Nanobody variants against a Pararhodobacter Tat pathway signal sequence domain protein

The starting design was a nanobody that sat against the strands of its target, a Tat pathway signal sequence domain protein from Pararhodobacter, using all three CDR loops and part of its framework. Nothing was measured in a laboratory: the structures were predicted, and each effect was judged from the computed interface.

Target sequence: MTLLSRCLTLALILAASPATAGPIRLELNALQPQDDACQIVFVAQNDSGADLDRLVLEAVLFDTAGQVAALTLFDLQNLPAARMRVRSFRMAGLACDRIARLLVNGIDSCAPEGPACAAPLALETRVPVEMLQ

Starting nanobody: QVQLQESGGGLVQAGGSLRLSCAASGYTGSPFFTGWYRQAPGKEREFVAAINSRGYTLYADSVKGRFTISRDNAKNTVYLQMNSLKPEDTAVYYCAAIGRDNPSYAYWGQGTQVTVSS

A model of the two together, with the target as the first chain:
Amino acid sequence: MTLLSRCLTLALILAASPATAGPIRLELNALQPQDDACQIVFVAQNDSGADLDRLVLEAVLFDTAGQVAALTLFDLQNLPAARMRVRSFRMAGLACDRIARLLVNGIDSCAPEGPACAAPLALETRVPVEMLQ
Amino acid sequence: QVQLQESGGGLVQAGGSLRLSCAASGYTGSPFFTGWYRQAPGKEREFVAAINSRGYTLYADSVKGRFTISRDNAKNTVYLQMNSLKPEDTAVYYCAAIGRDNPSYAYWGQGTQVTVSS
């Protein structure tokens, strides 16, 4: 009877599945008007479990008429694992109220290469601008 | 310092063709994006077409099927082939380019006039 009780204890260690690496979360947090320019504020959260040394996004901004209003790169710099970073970008010649959609058209660079760089971003927005990839 | 030089504008009859050129200098390598915008008198500047360093292209709906953007990396030059031109295409055409070193800032050319007579 005592030997069977030791075997049952081992059966209750359901190994926690290895945590699936989470995404890089990118939130469009704010648009801050500046005369004929717009300061775009992102909040990035790296839930991948690995530090990123560099993430640079190719982006297309569409206006309220659906036309391409700007083409740019967003250099999010380094994104340490499990840390939140705020990155902001000033878009000259573009008023904030003209921006309707932001397309992440691709990844210009992501280092080090690996699963975090290959996965889609988790896109979020707190402003009336649609985020796409 | 970055400089853009447009050429190829002029007067053409409706249904005709023109090829615009944008030669860029002062970038390390090629610009990341190069594009064409146009502005008719009394109207806002509008997007026409763009090409990135990998050959991805974008077009305004009003020019799709008629205009083709392309590039020659050896000459650091971007072309806009404009076919089946309409009077509504009459505008000053501006080249704009974005480098990797300052991607939040677009450099602009001086513009080239395109006039399409009916």

Numbering is sequential along each chain and follows no antibody scheme. In CDR1, Phe32 and Phe33 lay against target Glu58 and, respectively, Leu73 and Leu71. In CDR2, Asn52 hydrogen-bonded to target Glu58, Arg54 formed salt bridges with Glu58 and Asp108, Tyr56 rested on Asn105, and Leu58 on Val60. CDR3 covered target Leu71 to Leu73, with its Arg100 also pairing with Asp108. From the framework, Phe47 met target Val68 and Glu44 paired with target Arg98.

The first variant changed binder phenylalanine 33 to tyrosine and serine 104 to threonine. The phenylalanine had leaned on target Glu58 and Leu71, while the serine, in CDR3, had only grazed Thr72 and Arg90 to Ala92. The predicted effect was positive, and this became the best design so far. Tyr33 kept the ring's packing and added hydrogen bonds to target Glu58 and Asn105. Thr104 lay against target Met91 and hydrogen-bonded to the backbone of Arg90 and Ala92, and binder Ile98 gained contact with Thr72. Threonine favors an extended backbone, which may have suited the neighboring strand, but either mutation could have supplied the gain.

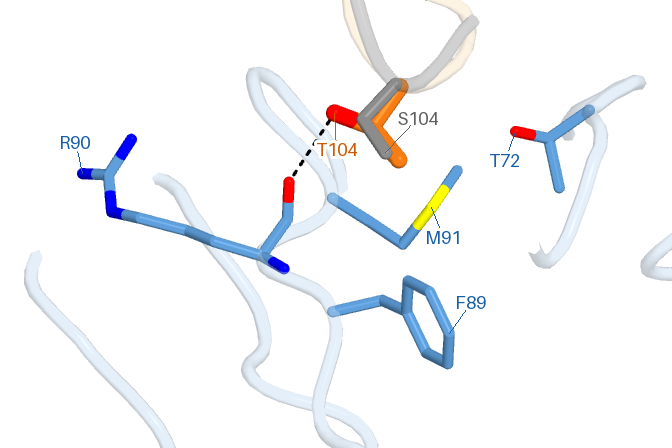
Serine 104 to threonine, with the old side chain gray, the new one orange, and target Thr72, Phe89, Arg90 and Met91 blue. In every panel, a dashed line is a polar contact in that particular model; only those that persist from model to model count as bonds in the text.

From that design, phenylalanine 32 went to leucine and threonine 104 back to serine. The ring had touched target Glu58 and Leu73, and the threonine Arg90 to Ala92. The modelled interaction got much weaker. No reliable pose emerged, so contacts could not explain the loss, and neither mutation was kept.

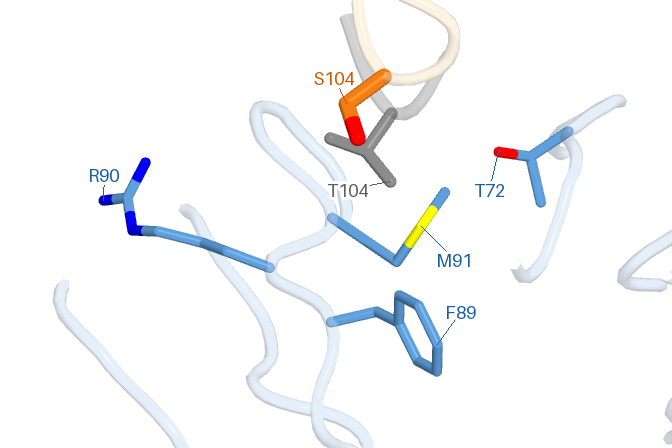
Threonine 104 to serine, beside target Thr72, Phe89, Arg90 and Met91.

The next variant paired glycine 29 to serine with threonine 104 to serine. Unlike the threonine, this CDR1 glycine had made no consistent target contact. The result was a far poorer predicted binder. Ser29 made no lasting contact either. Ser104 kept the hydrogen bond to target Arg90 but lost Met91 and Ala92, and binder Ile98 left Thr72. Threonine's methyl group may have helped seat CDR3, though replacing a flexible glycine could also have cost something.

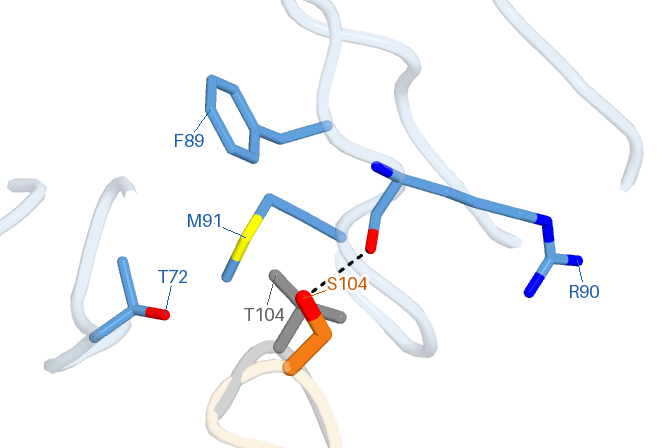
Threonine 104 to serine, with target Thr72 and Phe89 to Met91.

Tyrosine 56 to serine was then combined with threonine 104 to isoleucine. The tyrosine had packed against and hydrogen-bonded to target Asn105, while the threonine had lain along Arg90 to Ala92. The pair was predicted to be strongly deleterious. Ser56 had no stable partner, and Ile104 met target Leu73 instead. Binder Glu44 gained a salt bridge to Arg98 relative to the best design so far, but this apparently could not offset the lost hydrogen bonds.

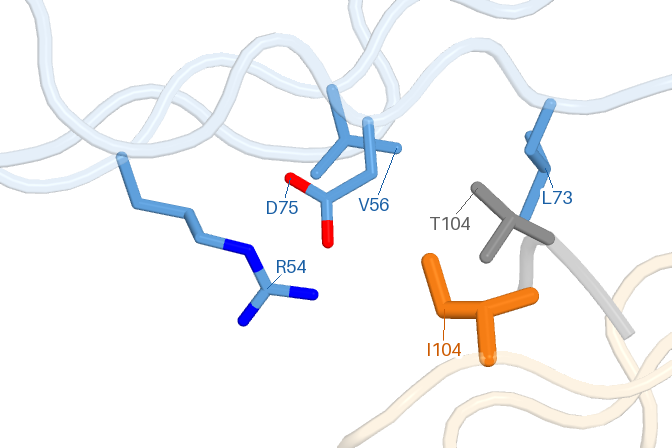
Threonine 104 to isoleucine near target Arg54, Val56, Leu73 and Asp75, with the old binder laid onto the new pose.

Another variant took leucine 58 to asparagine and threonine 104 to serine, altering the side chains that had rested on target Val60 and Met91. Its predicted effect was strongly negative, and the binder could not be placed with confidence. A polar amide would plausibly suit valine less well than leucine did, but that mutation was not tested alone.

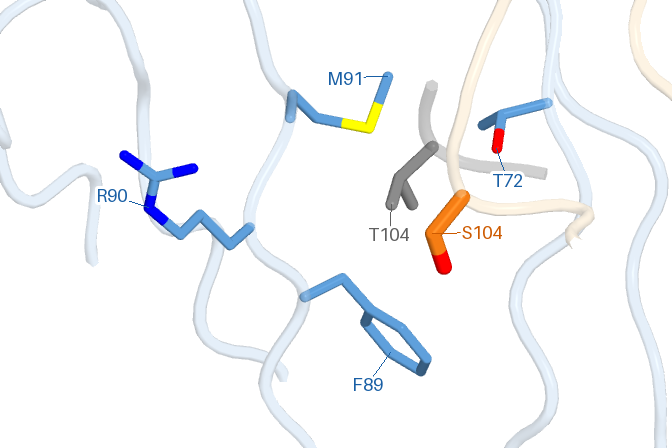
Threonine 104 to serine, overlaid on the earlier pose near target Thr72 and Phe89 to Met91.

Next came alanine 50 to tyrosine in CDR2 and proline 103 to glutamine in CDR3. The alanine had just brushed target Leu71, whereas the proline had lain on Leu73 and hydrogen-bonded through its backbone to Thr72. This was a much poorer predicted binder, with no dependable pose. Crowding by the large ring and loosening of the loop without proline were both possible causes.

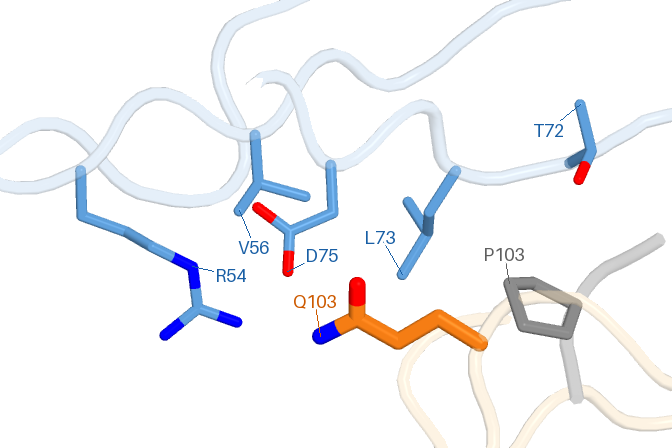
Proline 103 to glutamine, with target Thr72, Leu73 and Asp75.

Phenylalanine 32 to arginine was tried with leucine 58 to isoleucine. The ring had covered target Glu58 and Leu73, and the leucine had touched Val60. The modelled interaction became far weaker. The placement was too uncertain to show whether the new charge, the altered branching or both were responsible.

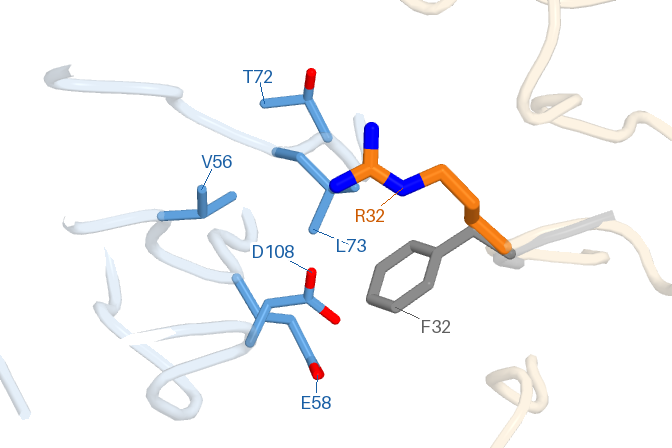
Phenylalanine 32 to arginine, overlaid on the earlier pose near target Glu58, Leu73 and Asp108.

Tyrosine 56 to glycine and threonine 104 to serine changed the binder's partners for target Asn105 and Arg90 to Ala92. Together they were predicted to be highly deleterious. There was no trustworthy pose to inspect, although glycine has no side chain with which to replace the tyrosine's packing or its hydroxyl.

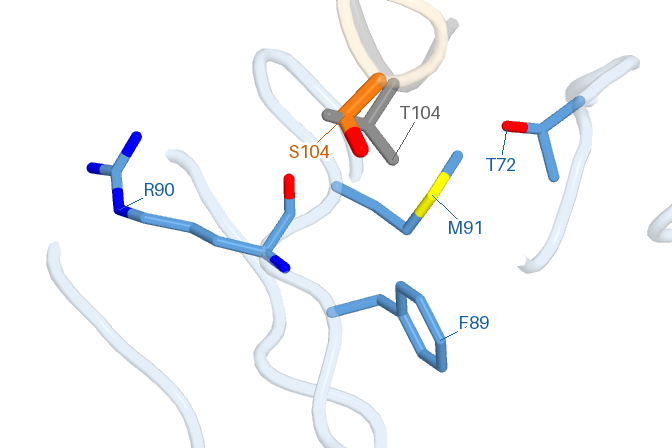
Threonine 104 to serine, placed on the earlier pose beside target Thr72, Phe89, Arg90 and Met91.

Binder arginine 54 to valine accompanied threonine 104 to leucine. The arginine had formed a salt bridge with target Glu58, and the threonine had bonded to the backbone of Arg90 and Ala92. The predicted effect was large and negative, and the pose was unresolved. Neither new side chain could hydrogen-bond, but there were no contacts to show whether that was the cause.

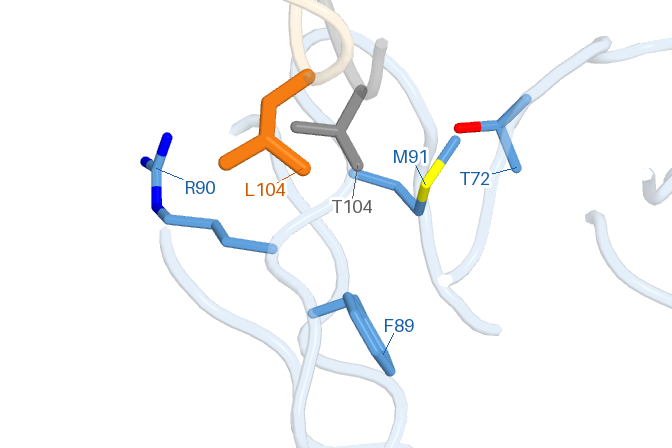
Threonine 104 to leucine, overlaid on the earlier pose near target Thr72 and Phe89 to Met91.

A further variant changed binder phenylalanine 32 to tyrosine and arginine 54 to isoleucine. Both old residues had contacted target Glu58, and the ring had also met Leu73. The variant was a far poorer predicted binder. It had no convincing placement, so the reason stayed open.

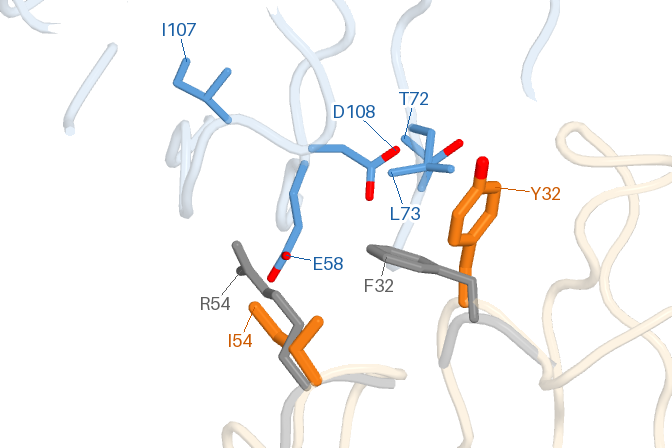
Phenylalanine 32 to tyrosine and arginine 54 to isoleucine, overlaid on the earlier pose near target Glu58, Leu73 and Asp108.

Phenylalanine 32 to tyrosine was also paired with tyrosine 56 to glutamine, replacing the rings that had sat on target Glu58 and Leu73 and on Asn105. The modelled interaction got much weaker. Tyr32 hydrogen-bonded to target Glu58 and lay against Leu73 and Asp108, and binder Thr104 reached Phe89, but Gln56 only skimmed Glu58. Losing the ring at position 56 may have outweighed the added contacts.

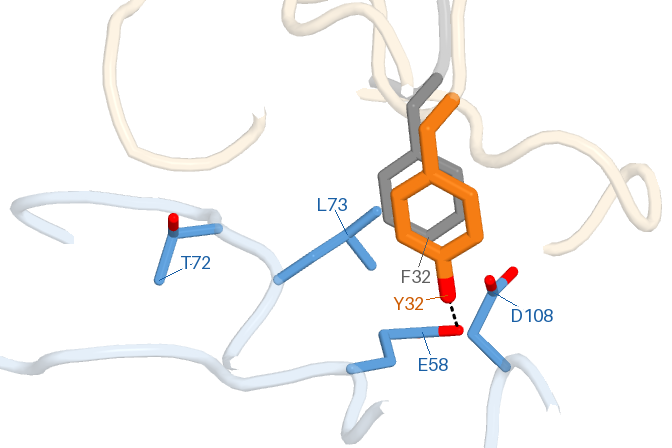
Phenylalanine 32 to tyrosine, among target Glu58, Thr72, Leu73 and Asp108.

The same rings, with the same former contacts, were then changed differently: phenylalanine 32 to arginine and tyrosine 56 to glutamine. This was predicted to be strongly deleterious. In a shifted pose, Arg32 touched target Leu73, paired with Asp108 and hydrogen-bonded to Ser109, but it came close to the target's own Arg54. Gln56 made little contact. Despite some gains elsewhere, binder Tyr33 lost Glu58 and binder Arg100 lost Asp108. Repulsion between the arginines and the absence of Tyr56 may both have contributed.

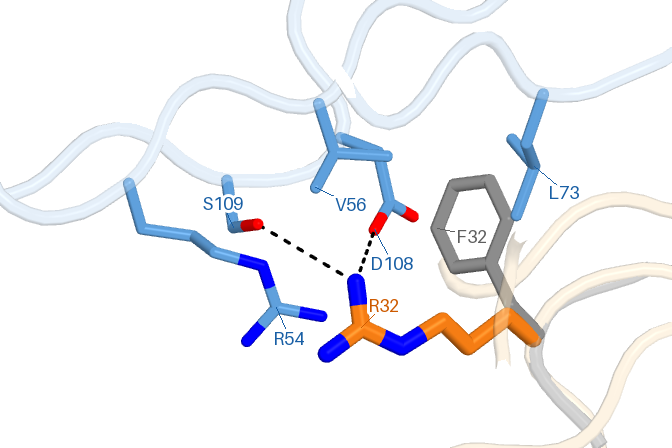
Phenylalanine 32 to arginine near target Arg54, Leu73, Asp108 and Ser109, with the old binder laid onto the new pose.

Tyrosine 33 to histidine came with tyrosine 56 to serine. Both tyrosines had hydrogen-bonded to target Asn105, and Tyr33 had also engaged Glu58 and Leu71. The predicted effect was sharply negative. His33 kept a hydrogen bond to target Glu58 and touched Leu71 and Leu73, while Ser56 found no steady partner. The binder moved, gaining framework contacts but losing CDR3 hydrogen bonds to target Thr72 and Arg90. Removing Tyr56 was again a plausible part of the cost.

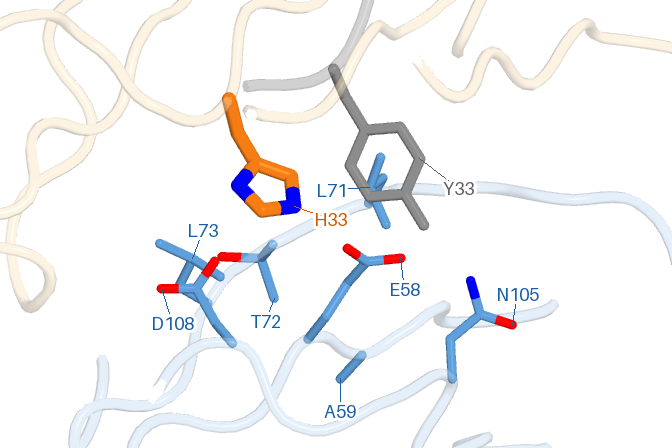
Tyrosine 33 to histidine, with target Glu58, Leu71, Leu73 and Asn105.

Phenylalanine 32 to leucine was next joined by tyrosine 105 to leucine in CDR3. The phenylalanine had rested on target Glu58 and Leu73, and the tyrosine on Ala92. A much poorer predicted binder resulted. Leu32 lay against target Thr72 and Leu73, but Leu105 made no lasting contact. Binder Thr104 lost its backbone bond to Ala92 and Ile98 left Thr72, suggesting that Tyr105 had helped hold CDR3 in place.

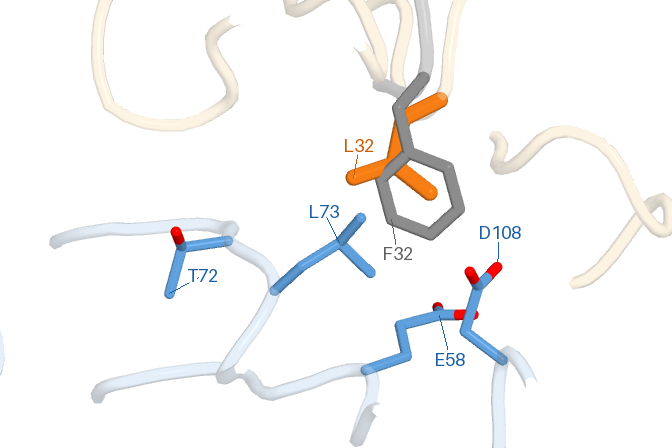
Phenylalanine 32 to leucine, beside target Glu58, Thr72, Leu73 and Asp108.

Phenylalanine 32 to leucine was also combined with tyrosine 33 to isoleucine. Between them, the rings had covered target Glu58, Leu71 and Leu73, and the tyrosine had hydrogen-bonded to Glu58 and Asn105. The modelled interaction got much stronger, and both mutations were kept. In a shifted pose, Leu32 touched target Leu73 and Ile33 lay across Leu71, Thr72 and Leu73. Framework Glu44 packed and paired with target Arg98, and Phe47 reached Ala69. The salt bridges from binder Arg54 and Arg100 disappeared, as did the bond from Pro103 to Thr72. The smaller aliphatic pair may have let the nanobody settle better onto the hydrophobic strand. Leu32 had fared poorly in both variants that kept Tyr33, which pointed to Ile33 or the combination, but Ile33 was never tested alone.

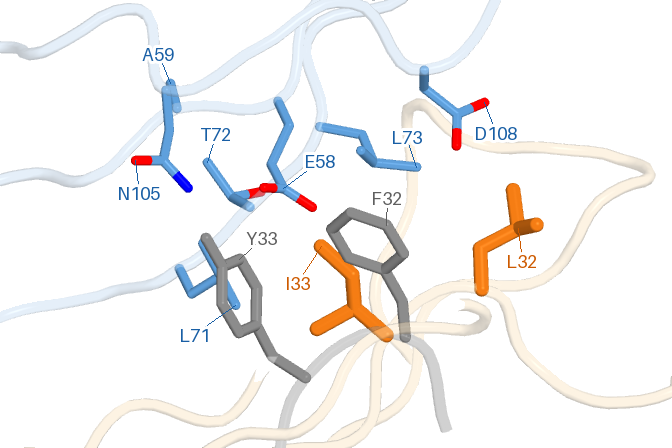
Tyrosine 33 to isoleucine and phenylalanine 32 to leucine, with target Glu58, Leu71, Thr72 and Leu73.

That variant was the best overall and a far better predicted binder than the start, with a confidently modelled interface. Its net mutations were phenylalanine 32 to leucine, phenylalanine 33 to isoleucine and serine 104 to threonine.

Final nanobody: QVQLQESGGGLVQAGGSLRLSCAASGYTGSPLITGWYRQAPGKEREFVAAINSRGYTLYADSVKGRFTISRDNAKNTVYLQMNSLKPEDTAVYYCAAIGRDNPTYAYWGQGTQVTVSS

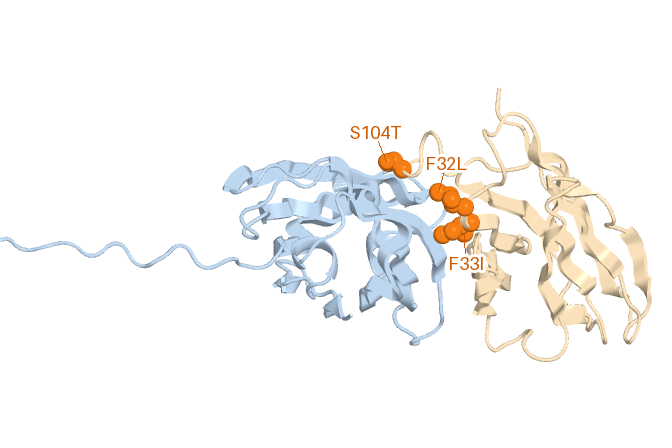
The whole final complex, with the target pale blue, the binder pale orange, and side chains that differ from the start as orange spheres.

Above all, the predictions favored hydrophobic cover for target Leu71 to Leu73, supplied by the aliphatic pair Leu32 and Ile33 together with binder Ala50, Tyr56 and Ile98. Binder Leu58 and Phe47 extended that cover over target Val60, Val68 and Ala69. In CDR3, Pro103 rested on target Asp75, and threonine, the favored residue at 104, on Phe89. Polar contacts completed the site, joining binder Asn52 to target Glu58, Asp61 to Gln67, and Glu44 and the Arg45 backbone to Arg98.

With the caution that every mutation came in a pair, the predictions argued against removing the tyrosines at binder positions 56 and 105, placing arginine or tyrosine at 32, adding bulk at 50, or replacing Gly29, Arg54, Leu58, Pro103 or Thr104. Extra polar bonds to target Glu58 or Asp108 did not ensure a better predicted binder, and the most favored design gave some up while gaining nonpolar and framework contact.